# Nanobody variants against an HPF/RaiA family ribosome-associated protein

The nanobody covers a surface made of several β-strands, a connecting loop and one side of a neighboring helix. This surface belongs to a bacterial ribosome-associated protein of the HPF/RaiA family.

Target sequence: MKVQINTDNHVQHDESLTRHVESAVASALDRFGDQVTRVEVHVRDKNGGKTGGNDKHCMMEARLEGLPPMTASEDADSVASAVSGAARKLQRVLDHALGRLTH

Starting nanobody: EVQLVESGGGLVQPGGSLRLSCAASGFISEDSLLSWVRQAPGKGLEWVATIIVEFGRTDYVDSVKGRFTISRDNAKKSLYLQMNSLRAEDTAVYYCAKRDFDTYYFDSRGQGTLVTVSS

Here is the predicted structure of the unmutated complex.
């Protein structure tokens, strides 16, 4: 599974962000094995770096062979929380899309 | 509520091109995915292409990659599918569809436009 990280001009793309994103994605999506080939992560500051609550936005896109991409997003007060929340939501979307919650 | 209307379908020879349009009425938020899906005679729905509104990211099913281009005009609230190098297997009814982030299902779909690729 390939993980790609994109940030806007107001979010610093450093090693701390990279480690957190890769850890959150791996933890959330390892249960899907090879069905997920690529995850693209987009992090931005909705207020352009200005102070404001709930202003960090993370969107994740999971690419599956032959299926439409599945996406999730989270707004939070911190980049770390936005990333973790988006990964959890993406896990739930993939559980539904791949039928893991059906009986 | 968003309503979607497809147009631009028709009969075309193999190797030809068509441009499909989808007019949206209502608001399209940044947390939307806009897609083209198609249904060939006697088959189920097949996903073709998606554009993610927030970043303009595009994704395609492998069978059309390099031949089809999805795009959007924000000012006109329109979605497009430029189809080049058309093949007989591209014959289908093409639907424009919308989905939000955090969901796995389309919440809006048009009535479709027929594309027939025939010699």
């Amino acid at each position: 599974m390939k993980v790609q990280i994109n940030t806007d001009n107001h979010v610093q793309h450093d090693e701390s962000l990279t480690r957190h994103v890769e850890s959150a994605v791996a933890s959330a999506l390892d249960r899907f094995g090879d069905q997920v080939t690529r995850v693209e992560v987009h992090v931005r500051d909705k207020n352009g770096g200005k102070t404001g609550g709930n202003d960090k936005h993370c969107m994740m896109e999971a690419r599956l062979e032959g299926l439409p991409p599945m996406t999730a997003s989270e707004d939070a007060d911190s980049v770390a929380s936005a990333v973790s929340g988006a990964a959890r939501k993406l896990q739930r979307v993939l559980d539904h899309a791949l039928g893991r919650l059906t009986h | 509520e968003v309503q979607l209307v497809e147009s631009g379908g028709g009969l075309v020879q193999p190797g030809g091109s068509l441009r499909l349009s989808c007019a949206a009425s209502g608001f399209i938020s940044e947390d939307s995915l806009l897609s083209w899906v198609r249904q060939a005679p006697g088959k189920g729905l097949e996903w073709v292409a998606t554009i993610i509104v927030e970043f303009g990211r595009t994704d395609y099913v492998d069978s059309v990659k390099g031949r089809f281009t999805i795009s959007r005009d924000n000012a006109k609230k329109s979605l497009y599918l430029q189809m080049n190098s058309l093949r007989a297997e591209d014959t289908a009814v093409y639907y424009c569809a919308k989905r939000d982030f955090d969901t796995y299902y389309f919440d809006s779909r048009g009535q479709g436009t027929l594309v027939t690729v025939s010699s």

Residues are numbered sequentially along each chain, not by an antibody scheme. The binder's CDR2 lies over the strands bearing target E40, H42, R44, M59 and E61. Its framework residue W47 rests on the loop around target P68 and P69, while CDR3 runs beside target T71 to S73 and reaches the helix carrying K89 and H96.

Every structure here is modelled and every outcome is predicted from the modelled interface, with nothing measured. Each step is compared with the parent sequence, meaning the best design so far.

1. With F101->N in CDR3, the binder is predicted to hold the target about as well as before. Phenylalanine lies against target M59, T71 and S73. Asparagine gives up M59 but hydrogen-bonds to T71, S73 and the backbone of A72, so polar contacts seem to offset the lost ring. The replacement is not kept.

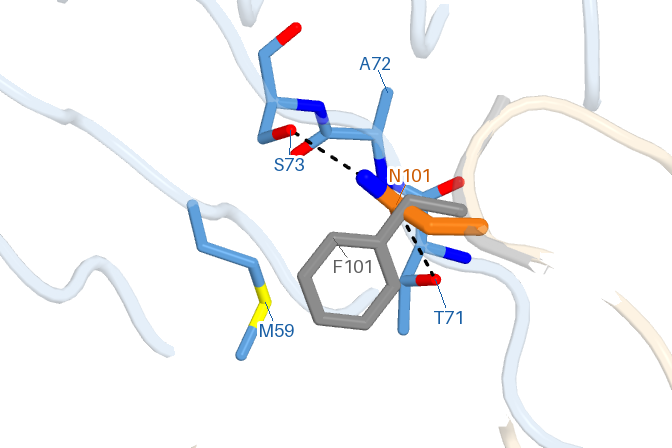
F101->N beside target M59, T71, A72 and S73, with the old side chain gray, the new one orange and target residues blue. The close-ups each come from a single predicted structure, whose polar contacts are dashed; the text follows the consensus of the predictions, so the two can differ.

2. The sequence containing R57->K in CDR2 and F101->H in CDR3 is predicted to bind far more tightly. Lysine keeps arginine's salt bridges to target E40 and E61 but loses the hydrogen bond to H42. Histidine preserves the ring's packing, adds target A72 and hydrogen-bonds to T71. A polar ring plausibly suits this hydroxyl-bearing strand, though neither replacement can be credited alone. Both enter the parent sequence.

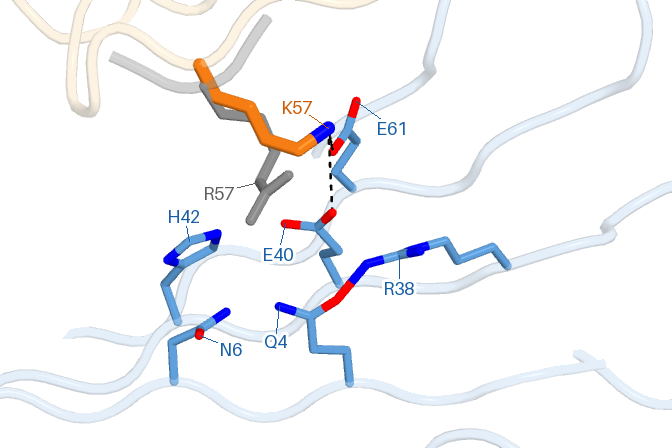
R57->K near target R38, E40, H42 and E61.

3. With F55->I in CDR2, the modelled complex seems more tightly bound. Either side chain rests against target H42 and M59, but now binder I52 also reaches target P69, and binder E54 reaches target M59. The smaller aliphatic group may let the loop settle more comfortably on the sheet. I55 is carried forward.

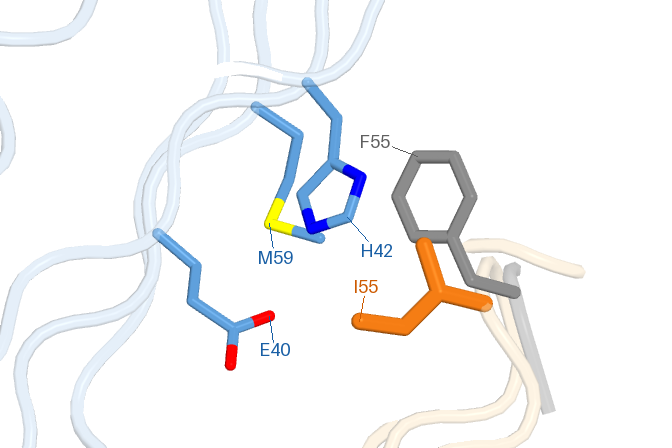
F55->I with target E40, H42 and M59.

4. The D102->F replacement in CDR3 greatly reduces predicted affinity. Aspartate makes a backbone-to-backbone hydrogen bond with target T71, lies against A72, hydrogen-bonds to the S73 backbone and forms a salt bridge with K89. Phenylalanine merely leans on K89, apparently a poor exchange for that polar network. The parent sequence stands.

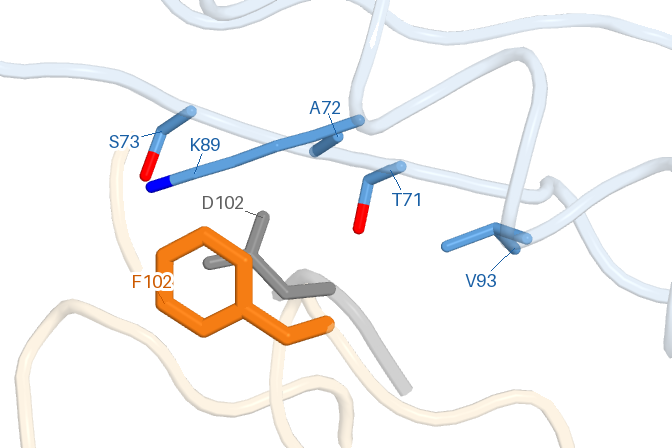
D102->F among target T71, A72, S73, K89 and V93.

5. With Y104->S in CDR3, the binder is expected to bind much as before. Tyrosine sits against target H96 on the helix, whereas serine hydrogen-bonds to H96 and contacts A97. The aromatic ring appears dispensable, but with no gain the parent sequence keeps it.

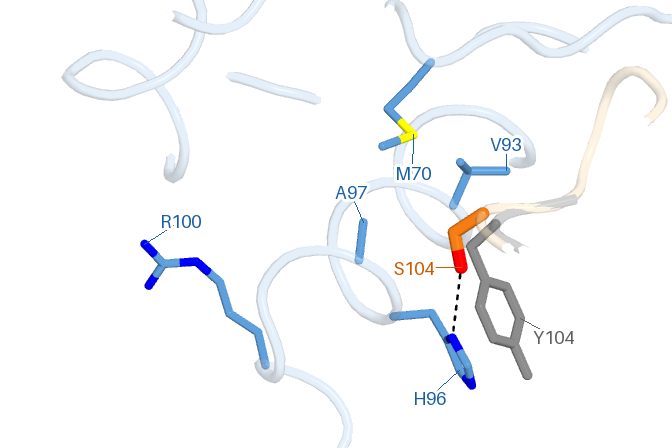
Y104->S beside target V93, H96 and A97.

6. The sequence containing H101->W and D102->L, both in CDR3, is predicted to bind far more loosely. The parent residues engage target M59, T71 to S73 and K89. The variant cannot be placed reliably, so its contacts are unknown. Losing the aspartate is a plausible cause, although tryptophan's bulk may contribute. Neither is kept.

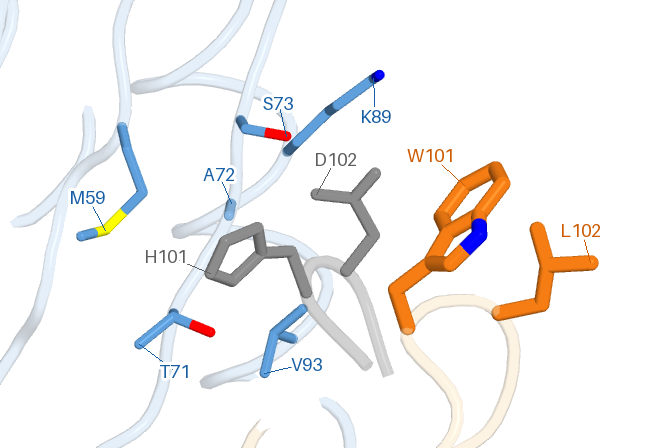
H101->W and D102->L laid onto the parent's pose, near target M59, T71, S73 and K89.

7. With T103->V in CDR3, the computed complex seems about as tightly bound. Threonine and the similarly shaped valine both only graze target T71 and V93, suggesting that the hydroxyl does little at the interface. T103 stays.

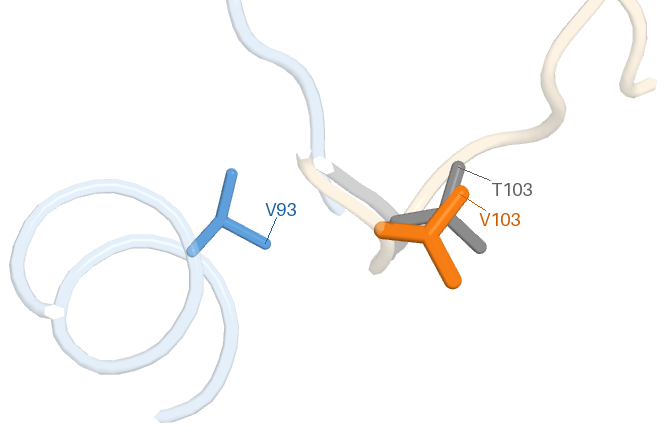
T103->V next to target V93.

8. Together, the CDR3 replacements R99->I and D102->Y sharply reduce predicted affinity. Arginine's hydrogen bond to the backbone of target P69 disappears, and isoleucine finds no lasting contact. Tyrosine loses the aspartate's network and just brushes target A72 and V93, while binder H101 comes away from target M59 and S73. The damage resembles step 4, but the replacements are not separated here. Both are dropped.

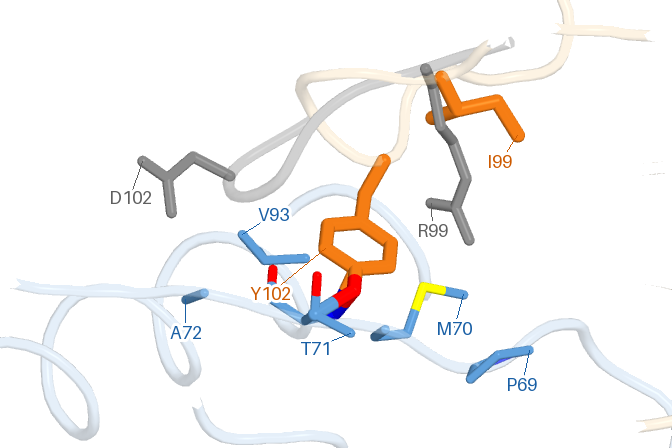
R99->I and D102->Y, with the old binder laid onto the new pose, near target P69, T71, A72 and V93.

9. With T50->E and D59->Q in CDR2, the binder is expected to bind far less avidly. Threonine rests on target P69, which glutamate hardly reaches. Glutamine trades aspartate's salt bridges with target R38 and R63 for a hydrogen bond to R63. Weaker charge pairing, a carboxylate beside nonpolar prolines, or both could be responsible. The parent sequence is unchanged.

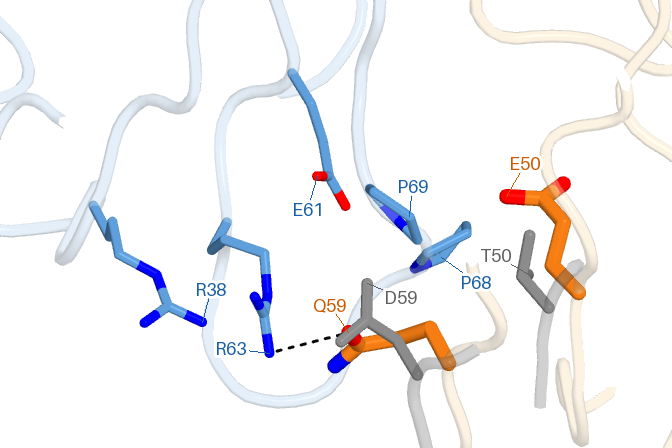
T50->E and D59->Q with target R38, E61, R63, P68 and P69.

10. The sequence containing I52->N in CDR2 binds with roughly unchanged predicted tightness. Isoleucine lies against target E61 and P69, while asparagine hydrogen-bonds to E61 instead. At a similar size, a polar contact seems able to stand in for packing. I52 is retained.

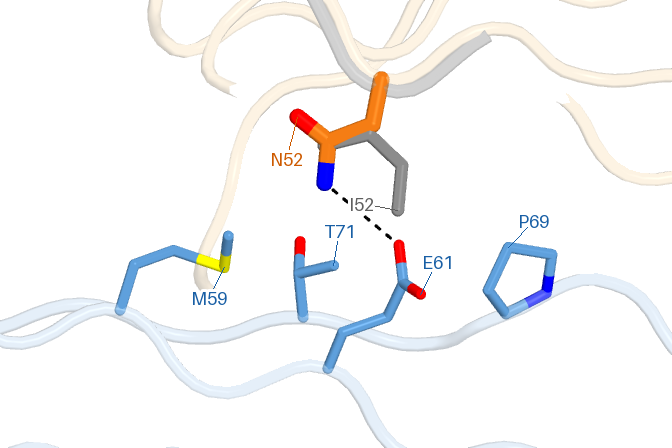
I52->N among target M59, E61, P69 and T71.

11. With R99->S in CDR3, the modelled complex seems about as tightly bound as the parent's. Serine makes no stable target contact, so the hydrogen bond to the target P69 backbone is lost at little cost. This points toward binder position 102 as the main problem in step 8, without proving it. R99 remains.

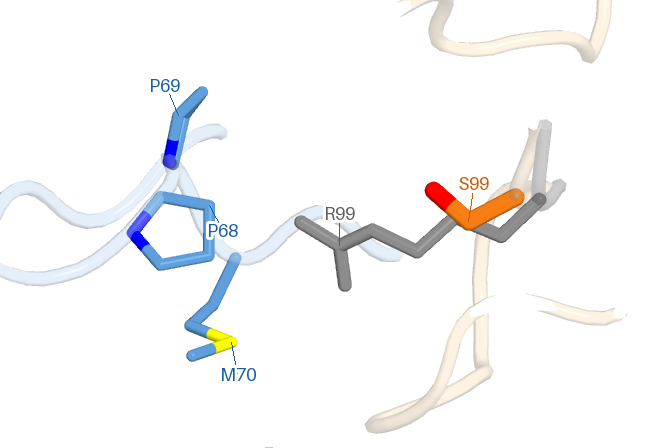
R99->S near target P68, P69 and M70.

12. The I55->L replacement in CDR2 is essentially neutral for predicted affinity. Leucine covers target H42 and M59 as isoleucine does, although binder K57 loses its close packing with target E40 and E61. Either aliphatic shape appears to fit, and the parent sequence keeps I55.

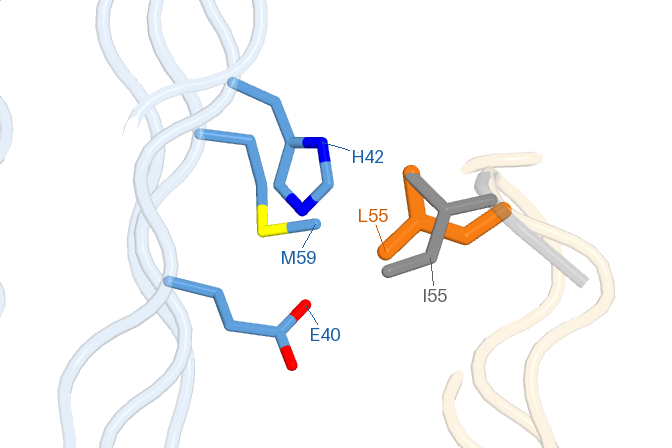
I55->L with target E40, H42 and M59.

13. With E54->W in CDR2, the binder is predicted to bind much less avidly. Glutamate forms a salt bridge with target R44 and a hydrogen bond with target H57. Tryptophan spreads across target H42, R44, H57 and M59 but makes neither polar interaction. Binder I52 also loses target P69, and binder I55 loses target M59. Broader coverage apparently cannot repay the lost charge pairing and disturbed neighbors, and E54 stays.

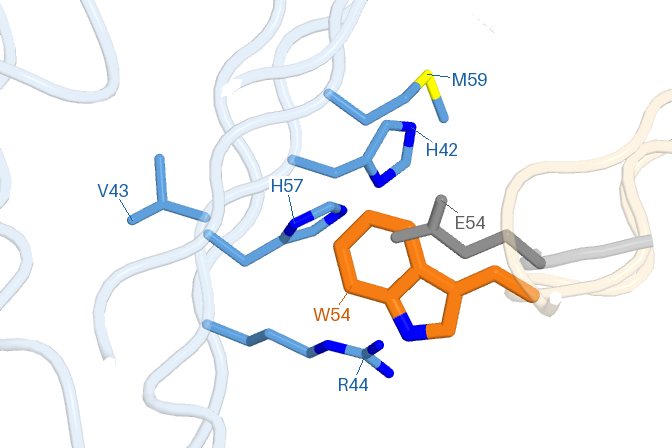
E54->W beside target H42, R44, H57 and M59.

14. The sequence containing D102->P is computed to bind far more loosely. Proline has neither a backbone NH to donate to a strand nor a charge to pair with target K89, and it only skims target T71 and V93. Binder Y104 gains contact with target R92 and V93, evidently without compensating. The replacement is discarded.

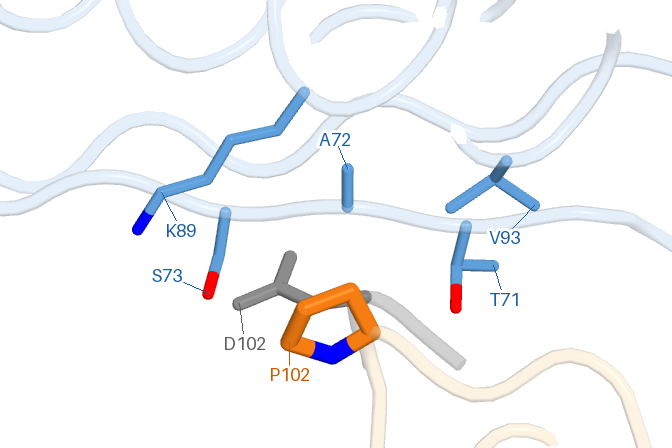
D102->P among target T71, A72, S73, K89 and V93.

15. With D102->I, the modelled complex seems much more loosely bound. Aspartate's links to target T71, S73 and K89 give way to a glancing contact with V93, and binder H101 loses target S73. Isoleucine has the backbone NH that proline lacks, which suggests the aspartate side chain itself matters. D102 is retained.

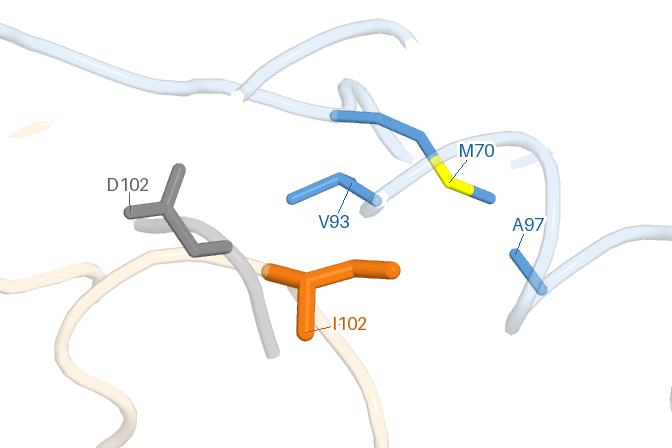
D102->I, with the old binder laid onto the new pose, near target M70, V93 and A97.

16. Combining L33->T in CDR1 with D102->L greatly reduces predicted affinity. The shorter threonine scarcely reaches target T71, where binder L33 packs. Leucine at 102 touches target K89 without pairing with its charge, and binder H101 loses target M59 and S73. The other results at 102 suggest that its replacement could explain the decline, leaving the effect of L33->T unknown. Neither is carried forward.

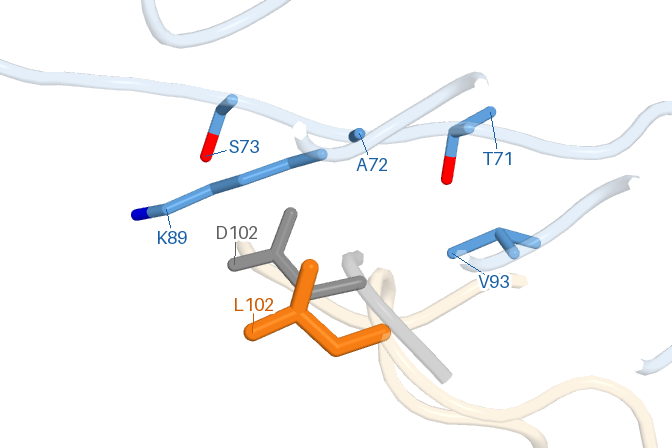
D102->L with target T71, A72, S73, K89 and V93.

17. With I52->Y in CDR2, the binder is expected to bind far less avidly. Tyrosine keeps contact with target E61 and P69, adds T71 and hydrogen-bonds to E61. However, binder T50 leaves target P69, and binder E54 loses its hydrogen bond to target H57 and its contact with M59. Since asparagine is tolerated, bulk is a likelier cause than polarity. The parent sequence stands.

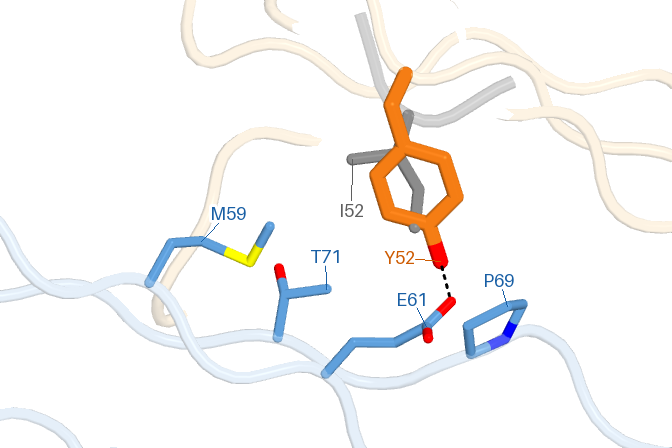
I52->Y among target M59, E61, P69 and T71.

18. The sequence containing Y104->D is predicted to bind with about the same tightness. Aspartate keeps tyrosine's contact with target H96, and it also touches A97 and hydrogen-bonds to that residue's backbone. As with serine, a small polar group seems to serve as well as the ring. Y104 stays.

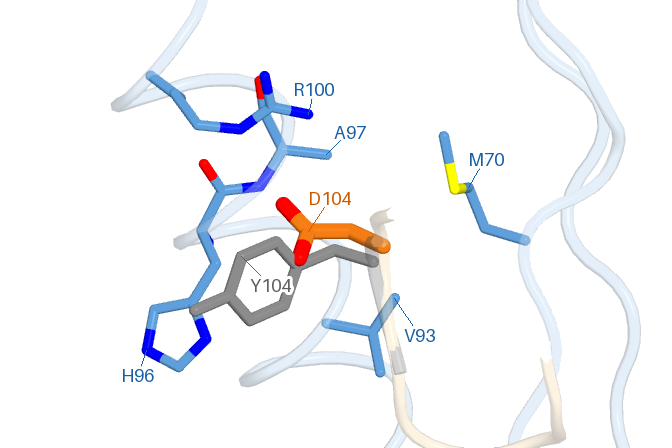
Y104->D beside target H96, A97 and R100.

19. With F106->Y in CDR3, the modelled complex seems more tightly bound. Phenylalanine has no consistent target contact, tyrosine only brushes target P68, and binder D59 loses its contact with target P69. These contacts do not explain the gain. Y106 joins the parent sequence.

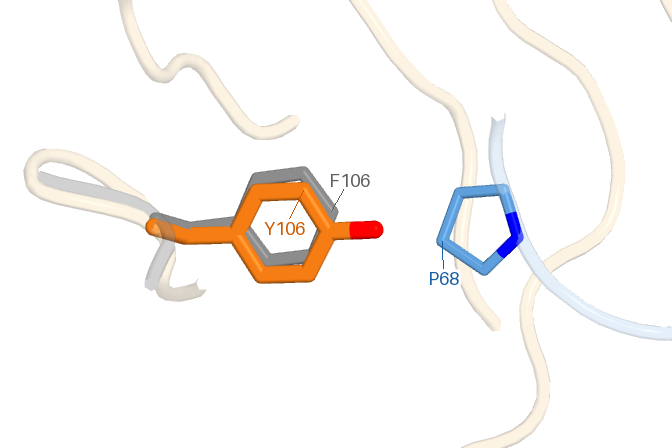
F106->Y next to target P68.

The best design overall carries F55->I, R57->K, F101->H and F106->Y. Its interface is modelled with confidence, and it is predicted to bind far better than the start.

Final nanobody: EVQLVESGGGLVQPGGSLRLSCAASGFISEDSLLSWVRQAPGKGLEWVATIIVEIGKTDYVDSVKGRFTISRDNAKKSLYLQMNSLRAEDTAVYYCAKRDHDTYYYDSRGQGTLVTVSS

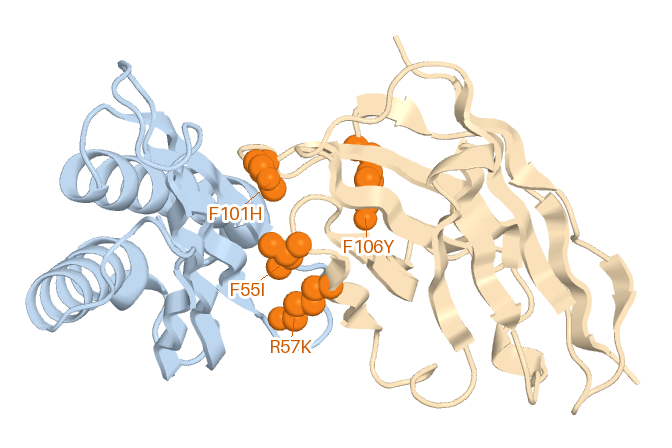
The whole final complex, with the target pale blue, the binder pale orange and side chains that differ from the start as orange spheres.

The predictions most clearly favor aspartate at binder position 102, where it ties into the target's T71 to S73 strand and pairs with K89. Every variant with an aromatic, aliphatic or proline residue there fares far worse, though small polar alternatives are untested. Histidine at 101 and lysine at 57 are favored as a pair.

In CDR2, the predictions favor matched charges and modest size: glutamate at 54 facing target R44, a positive residue at 57 facing target E40 and E61, isoleucine or leucine at 55 over target H42 and M59, and isoleucine or asparagine at 52. Large aromatics at 52 and 54 are best avoided, as is the combination of T50->E and D59->Q. Binder positions 99, 103 and 104 tolerate the single replacements tried, and tyrosine is preferred to phenylalanine at 106 for reasons that remain unclear.